# Learning what an antibody needs to hold tubulin-specific chaperone A

The target is tubulin-specific chaperone A from Cyanidiaceae, possibly one domain of it: MDSKLGRELRIKLGVALRTAKDLDYYEKELVTLRMRIEEERKNGSDCLRQLQDVFSETEAMIPDARFRLQRATQELEVALNKASFAGAADESDTSRAEVLLQELRTKQLVR

The starting antibody, its VH and VL each numbered straight along the chain: VH: EVQLVQSGAEVKKPGESLKISCKGSGYIFTKSYIGWVRQMPGEGLEWLGIINVEDDIKKYSPSFQGQVTISVDKSINTAYLHWSSLKASDTAMYFCARVEPDTSGPRKPPIGYDPWGQGTLVTVSS VL: EIQMTQSPSTLSASVGDRVTITCRASQSIRNYLAWYQQKPGKAPKLLIYKASTLHSGVPSRFSASGSGTEFTLTISGLQPDDFATYYCQQTYSNSYAFGQGTKVEIK

The predicted pose of the binder on its target:
Amino acid sequence: MDSKLGRELRIKLGVALRTAKDLDYYEKELVTLRMRIEEERKNGSDCLRQLQDVFSETEAMIPDARFRLQRATQELEVALNKASFAGAADESDTSRAEVLLQELRTKQLVR
Amino acid sequence: EVQLVQSGAEVKKPGESLKISCKGSGYIFTKSYIGWVRQMPGEGLEWLGIINVEDDIKKYSPSFQGQVTISVDKSINTAYLHWSSLKASDTAMYFCARVEPDTSGPRKPPIGYDPWGQGTLVTVSS
Amino acid sequence: EIQMTQSPSTLSASVGDRVTITCRASQSIRNYLAWYQQKPGKAPKLLIYKASTLHSGVPSRFSASGSGTEFTLTISGLQPDDFATYYCQQTYSNSYAFGQGTKVEIK
């Protein structure tokens, strides 16, 4: 199915999937960096300051990533409603959007 | 109280145009859908179509696609059903109804028609 | 398009009877089914939505069940006010079609 509403749903789904992946990436990086910082602190390594700087830079990305995800999911919800209402949605896109939106709400990553 | 009030009965000739109205009150008009249903004399209910009032997106029964137009005027909380050229076979009772979306999920599919307007009888004869 | 078939077409019953009306869909509609009551010259009234949820103000003698393709409406202890025509409607996808109706008449 290839209509204007169906294409818009597909686009918004892609944006939401990417922004969710971005946030997940930064959060996992913070976990990894925290562990490396503790290890280097015990060893008295000269790399400690560099790791702390990278941690801070990564941490600073979180608010923006959350904002982008919130906006992307709002737009996805609108696109899903419109395409579903009109009967213009591909079933795979609809199912993927519903799963993503439910997962994000369950994890309290979006409103 | 939630009400839908429809325009009065119409007697028309084949080929004439007609627009009938359905005015909603007592609820947030843009938060619901409006459905249109036909009932020919002595017959059952036939689904014509539905409109999402907020974004003006419509869906029609294939049997009526291209024969009638559904529209809304949000400024006066009114939905319309419009024929550009009536046929004798359009003789029927026409109902509008408020349709609640299911807000438990993001698709917001329709879940029930309530309330209904009182109906508009349209008679098309020579 | 999803076909909706009601049975029976006509049902004769007495006050106090338990009556059951069946509605079948040509493919799964999950629980997106509504039931309506209509009296001659009047608009329909919503009784049940989402297959089994009783609409506000509807007497508890009305109940409904089903999912997928088979659904029932039951009136336990039929009252004089219940003589009417009953319709099911699918609200799942495509055209939101009604069943053909079941007329409940006094015996």

Every structure and every binding change here is computed, read from how a structure prediction model rates each variant's interface, and none is measured.

## 1. VH Y to F at position 33, N to S at position 52

Y33 in CDR-H1 and N52 in CDR-H2 both rest against the target's F85. Phenylalanine keeps the aromatic ring of Y33 but drops its hydroxyl; serine is a shorter polar residue than asparagine. Would swapping the parent sequence for this design improve our hit against the target?

No, a setback is predicted, and the parent sequence stays. The model doesn't settle on a placement for either new side chain, so no new contacts can be read. One possibility is that the lost polar groups mattered beside F85, but the two mutations can't be separated.

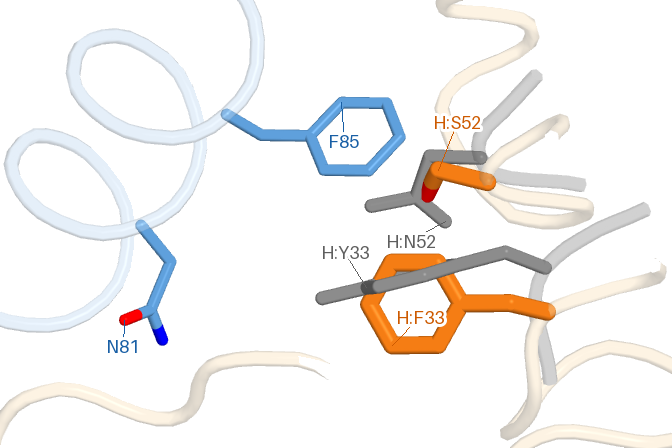
VH Y33F and N52S near the target's N81 and F85, with old side chains in gray, new ones in orange and target residues in blue. Here and below, any dashes link polar atoms that lie close in one sampled model; the description keeps to bonds found in a majority of the models.

## 2. VH N to S at position 52, P to R at position 109

N52 packs against the target's F85, while P109 in CDR-H3 has no steady contact with the target. The arginine brings a positive charge to a loop where R107 already forms a salt bridge with the target's E98. What is the effect of this pair on binding?

Neutral: predicted binding is essentially unaltered, so the parent sequence stays. S52 still packs on F85, and R109 forms its own salt bridge with E98. The backbone hydrogen bond to the target's N81 passes from R107 to K108, and I57 and P106 each lose a contact. Perhaps a second positive partner for E98 adds little while R107 is there.

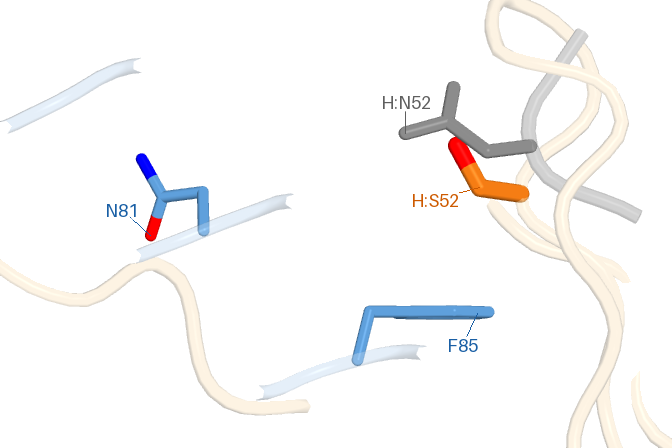
VH N52S beside the target's N81 and F85.

## 3. VH I to T at position 28, S to Y at position 32, R to V at position 107

I28 and S32, both in CDR-H1, have no steady target contact. R107 in CDR-H3 is busy: it packs on the target's L80, S84, T94 and E98, bridges E98 by charge, and hydrogen-bonds to N81 through its backbone. How does the design with all three mutations compare with the parent sequence in its affinity for the target?

It is predicted to outperform the parent, and it becomes the new parent sequence. Yet V107 keeps only the packing on L80, S84 and E98, and neither T28 nor Y32 gains a steady contact. The contacts don't explain the improvement, and it can't be assigned to any one mutation.

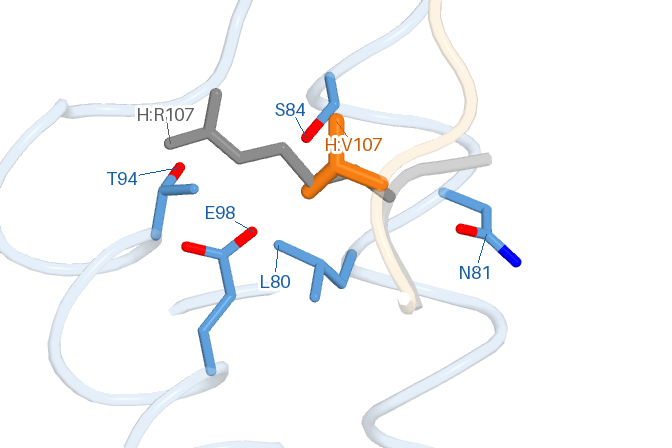
VH R107V with the target's L80, N81, S84, T94 and E98.

## 4. VH G to K at position 105, P to R at position 109

Neither G105 nor P109, both in CDR-H3, touches the target steadily. With V107 now in the parent sequence, R107's salt bridge to the target's E98 is gone. Would swapping in this design improve our hit?

Yes, an improvement is predicted, and both mutations carry forward. R109 forms a salt bridge with E98, as does R30 of VL, and the backbone of P106 hydrogen-bonds to the target's N81. K105 only grazes the target's R105, and a few packing contacts of I57, P106 and V107 disappear. A likely reason is that R109 restores a positive partner for E98, though K105 arrived alongside it.

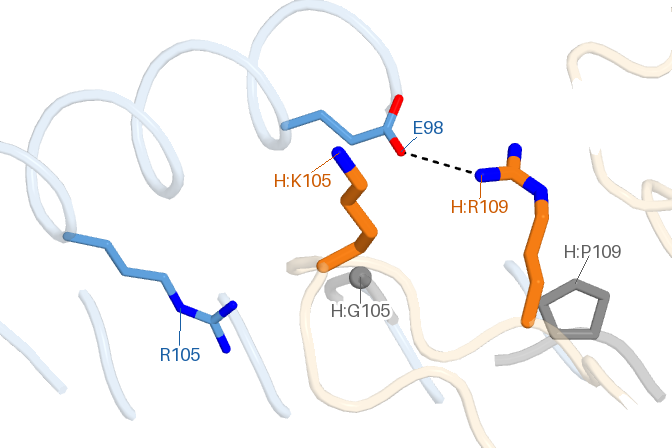
VH P109R and G105K near the target's E98 and R105.

## 5. VH K to M at position 59, P to Q at position 106

K59 in CDR-H2 lightly touches the target's F85 and A86. P106 in CDR-H3 packs on E98, L101 and Q102, and its backbone hydrogen-bonds to N81. Methionine removes a charge; glutamine replaces a compact, rigid residue with a flexible polar one. What does this pair do to binding?

Unfavourable: binding is predicted to suffer, and the parent sequence stays. M59 still makes only light contact, now reaching G87 too. Q106 keeps the backbone bond and L101 but loses E98 and Q102. The flexible glutamine may pack less well than proline, though K59M could share the blame.

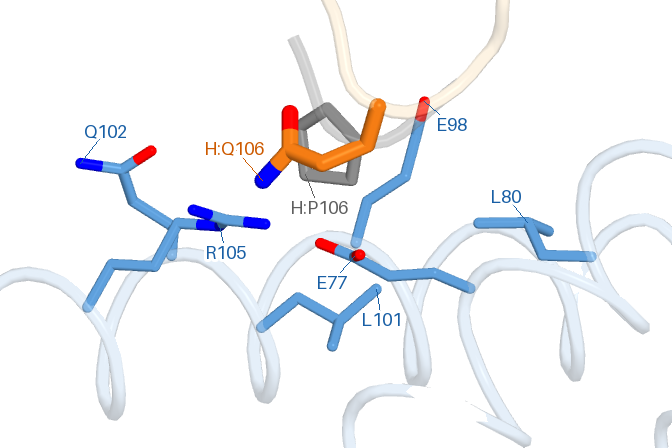
VH P106Q among the target's E77, L80, E98, L101, Q102 and R105.

## 6. VH D to Q at position 55, P to R at position 106, K to T at position 108

D55 in CDR-H2 lightly touches the target's K82. P106 packs on E98, L101 and Q102 and bonds to N81 through its backbone. K108 forms a salt bridge with the target's E77, packs on N81 and also gives it a backbone hydrogen bond. How does the triple mutant compare with the parent sequence in affinity?

It is predicted to fall far short, and the parent sequence stays. The model finds no reliable placement for the three new residues. One plausible cost is that threonine has no charge to pair with E77, but three changes came together and the loss can't be divided among them.

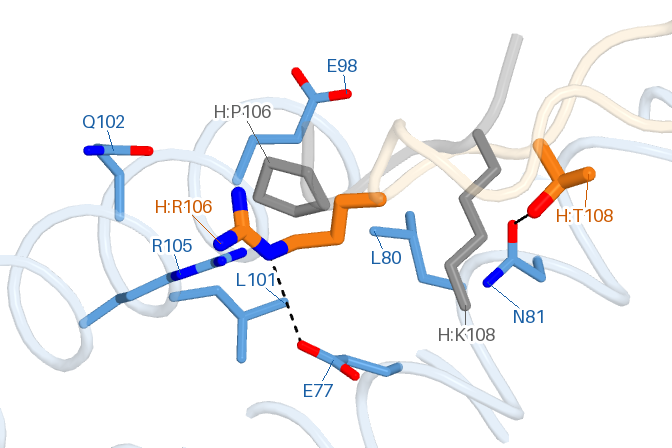
VH P106R and K108T near the target's E77, L80, N81, E98, L101, Q102 and R105.

## 7. VH N to Y at position 52, P to Y at position 106

N52 packs on the target's F85; P106 packs on E98, L101 and Q102, with its backbone bonded to N81. Both become large aromatic residues. Would this design be a better hit than the parent sequence?

No, a severe setback is predicted, and the parent sequence stays. Y52 still packs on F85, and Y106 keeps the backbone bond while packing on E77 and L101. However, the salt bridges to E98 from R109 of VH and R30 of VL both vanish. The added bulk may push the loops out of position, though which tyrosine is responsible stays open.

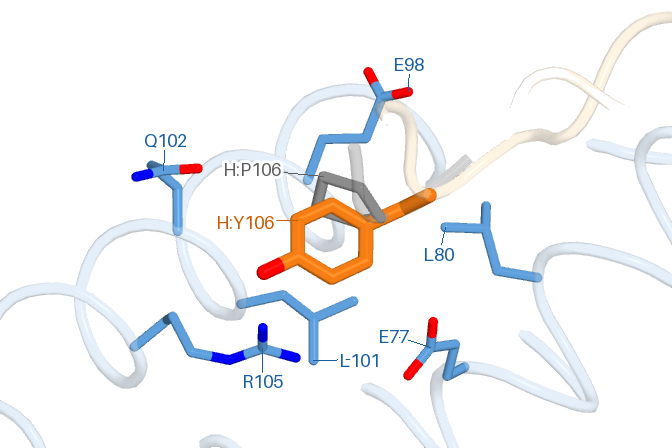
VH P106Y among the target's E77, L80, E98, L101, Q102 and R105.

## 8. VH N to S at position 52, V to R at position 107

N52 packs on the target's F85, and V107 packs on L80 and E98. Serine shortens the first side chain; arginine puts a long, positive one at the second. What is the effect on binding?

Unfavourable: predicted binding weakens, and the parent sequence stays. S52 keeps F85, while R107 packs on S84, T94 and E98 but leaves L80. D55 now packs on K82 and P106 on the target's R105, but VL R30 loses its salt bridge with E98. That lost charge pair may outweigh the gains; the contacts alone don't settle it.

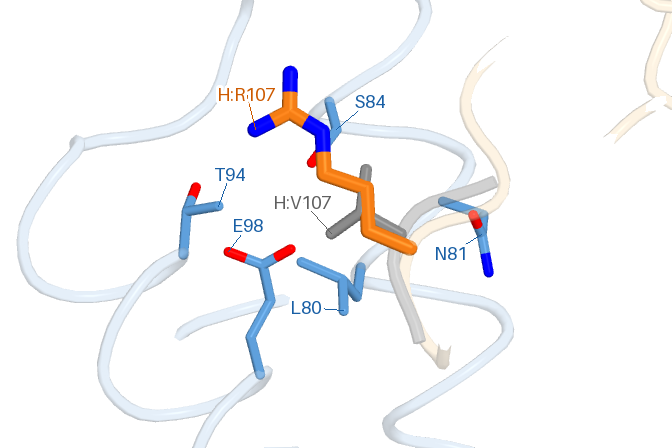
VH V107R with the target's L80, N81, S84, T94 and E98.

## 9. VH Y to D at position 33, D to V at position 55, V to Y at position 107

Y33 packs on the target's F85, D55 brushes K82, and V107 packs on L80 and E98. The mutations put an acid in place of an aromatic ring, a greasy residue in place of an acid, and a ring in place of valine. How does this design compare with the parent sequence in affinity?

It is predicted to fall short, and the parent sequence stays. D33 scarcely meets F85. V55 packs on K82, Y107 on L80, N81 and S84, and K59 gains packing and a hydrogen bond to the backbone of F85. Against that, R109 loses its salt bridge with E98. A small charged residue is probably a poor match for aromatic F85, but the three effects are entangled.

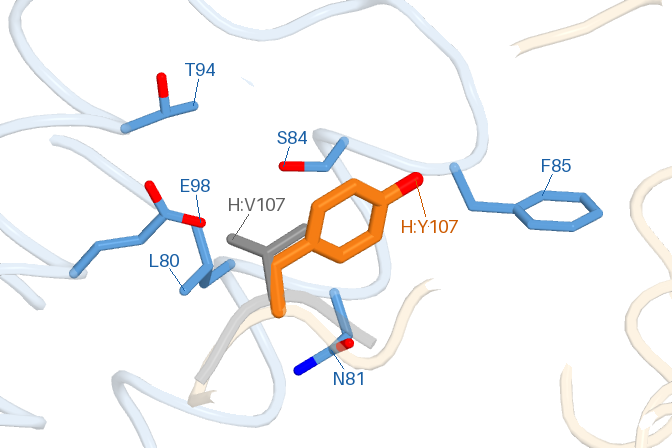
VH V107Y near the target's L80, N81, S84, F85, T94 and E98.

## 10. VH E to L at position 100, V to R at position 107

E100 in CDR-H3 has no steady target contact; V107 packs on L80 and E98. Arginine at 107 returns the starting antibody's residue, now with R109 nearby. Would swapping in this design improve our hit?

Yes, an improvement is predicted, and both mutations carry forward. R107 hydrogen-bonds to the target's S84 and packs on S84 and E98, while L100 stays clear of the target. P106 gains packing on the target's R105, but K108 now sits near that like charge, and VL R30 loses its bridge to E98. Arginine's polarity and charge plausibly suit S84 and E98, yet V107R fell short alongside N52S, so it can't claim the gain alone.

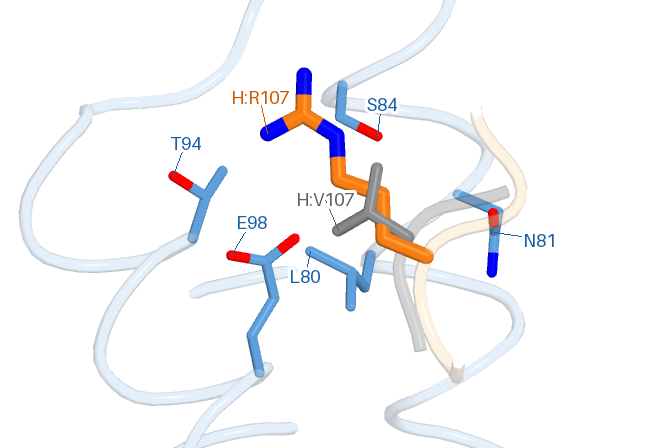
VH V107R, made alongside E100L, with the target's L80, N81, S84, T94 and E98.

## 11. VH I to R at position 50, D to T at position 55, R to Y at position 107

I50 in CDR-H2 packs on the target's F85, D55 brushes K82, and R107 hydrogen-bonds to S84 and packs on S84 and E98. What happens to binding when all three change?

Unfavourable: a large loss is predicted, and the parent sequence stays. None of the new residues is placed with confidence. A long, charged arginine is likely a poor replacement for greasy I50 against F85, though the other two mutations may add to the damage.

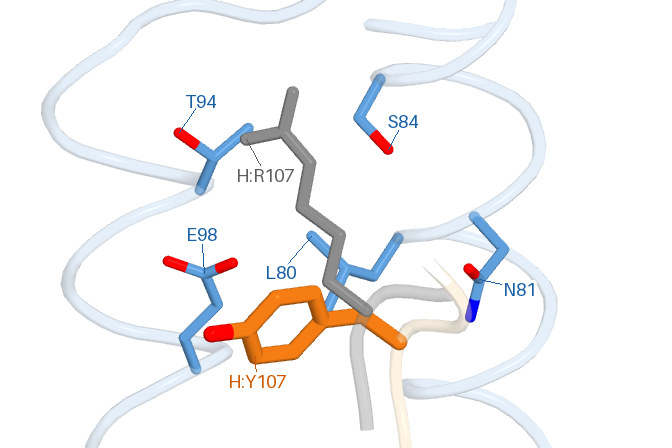
VH R107Y, laid onto the earlier design's pose, with the target's L80, N81, S84, T94 and E98.

## 12. VH I to W at position 50, K to I at position 58

I50 packs on the target's F85, and K58, also in CDR-H2, lightly touches F85 and A86. Tryptophan stays greasy but is much larger; isoleucine removes a charge. How does this design compare with the parent sequence in affinity?

It is predicted to fall far short, and the parent sequence stays. Again the model offers no dependable new contacts. Tryptophan may simply be too big for the space isoleucine fills, although K58I isn't cleared.

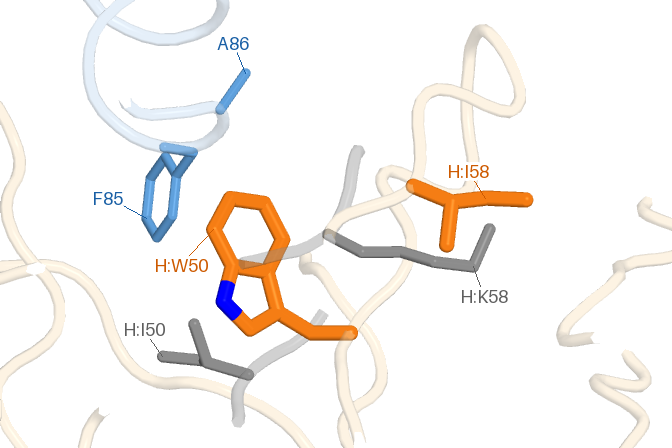
VH I50W and K58I near the target's F85 and A86.

## 13. VH I to M at position 51, K to W at position 59

I51 grazes the target's F85, and K59 lightly touches S84, F85, A86 and G87. Methionine is a modest, still greasy change; tryptophan trades a flexible charged chain for a bulky ring system. Would this design improve our hit?

No, a large setback is predicted, and the parent sequence stays. Neither new side chain has a trustworthy placement. Tryptophan's bulk is the likelier problem, but the pair was never split.

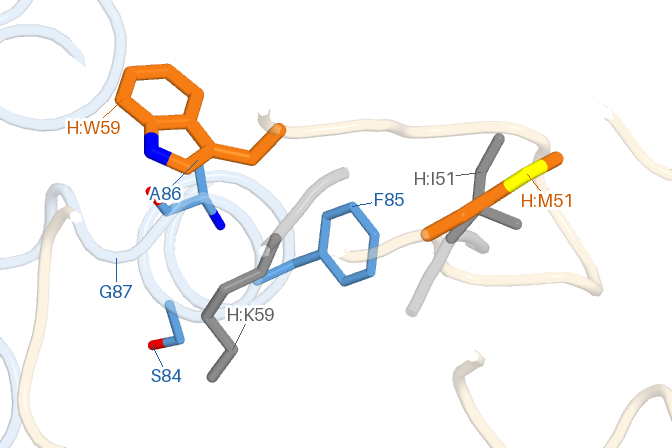
VH K59W and I51M near the target's S84, F85, A86 and G87.

## 14. VH N to S at position 52, G to R at position 112

N52 packs on the target's F85, while G112 in CDR-H3 has no steady target contact. What is the effect of a shorter residue at one and a large, charged one at the other?

Unfavourable: predicted binding suffers, and the parent sequence stays. S52 still packs on F85, and R112 finds no steady partner. D55 gains packing on K82 and R107 on T94, but R107 loses its hydrogen bond to S84, which may account for part of the decline.

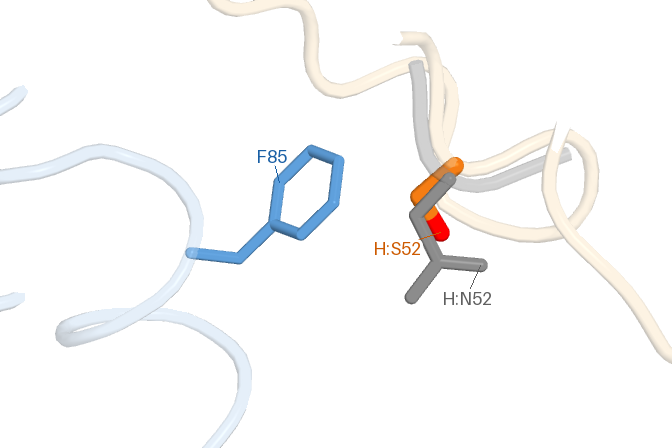
VH N52S beside the target's F85.

## The best design

The overall best is the design that added E100L and V107R. It is predicted to bind far better than the starting antibody, with moderate confidence in its modelled interface. It differs from the start by I28T, S32Y, E100L, G105K and P109R, all in VH: VH: EVQLVQSGAEVKKPGESLKISCKGSGYTFTKYYIGWVRQMPGEGLEWLGIINVEDDIKKYSPSFQGQVTISVDKSINTAYLHWSSLKASDTAMYFCARVLPDTSKPRKRPIGYDPWGQGTLVTVSS VL: EIQMTQSPSTLSASVGDRVTITCRASQSIRNYLAWYQQKPGKAPKLLIYKASTLHSGVPSRFSASGSGTEFTLTISGLQPDDFATYYCQQTYSNSYAFGQGTKVEIK

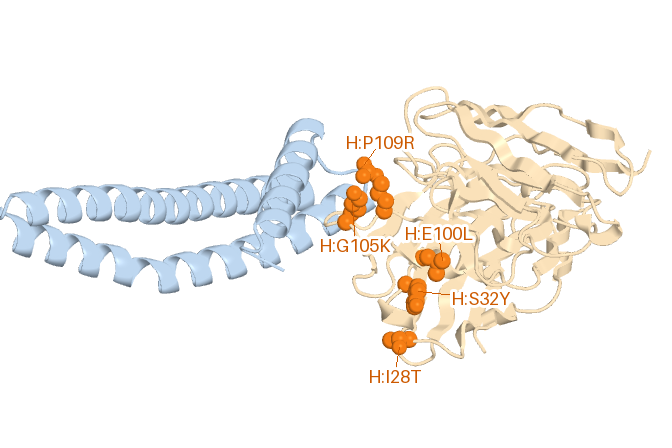
The whole final complex, target in pale blue and binder in pale orange, with side chains that differ from the start as orange spheres.

## What this target wants from a binder

The predictions favor two cooperating patches on VH. In the first, Y33, I50, N52 and I57 gather around the target's F85, with I57 also reaching K82 and A86. They favor an aromatic residue with its hydroxyl at 33, a mid-sized greasy one at 50, and asparagine at 52. Serine at 52 never accompanied a gain, though it was always paired with another change. I57 was never mutated, so its case rests on contacts alone.

The second patch is CDR-H3. Positive residues suit the target's acids: K108 pairs with E77, and R109 with E98. R109 helped, alongside G105K, once R107 had gone, but not while R107 already held E98. Position 107 depends on its surroundings: both valine and arginine appear in improved designs, while tyrosine appears only in weaker ones. Proline at 106 looks worth keeping, since glutamine, arginine and tyrosine all came with losses, never tested alone.

The predictions advise against charge or extra bulk at 50, an acid at 33, and tryptophan at 59. Changes to D55 also came only with losses, always in company, so caution there is sensible rather than proven. Finally, the gains that came with I28T, S32Y and E100L, none of which touches the target steadily, are a reminder that contacts don't tell the whole story.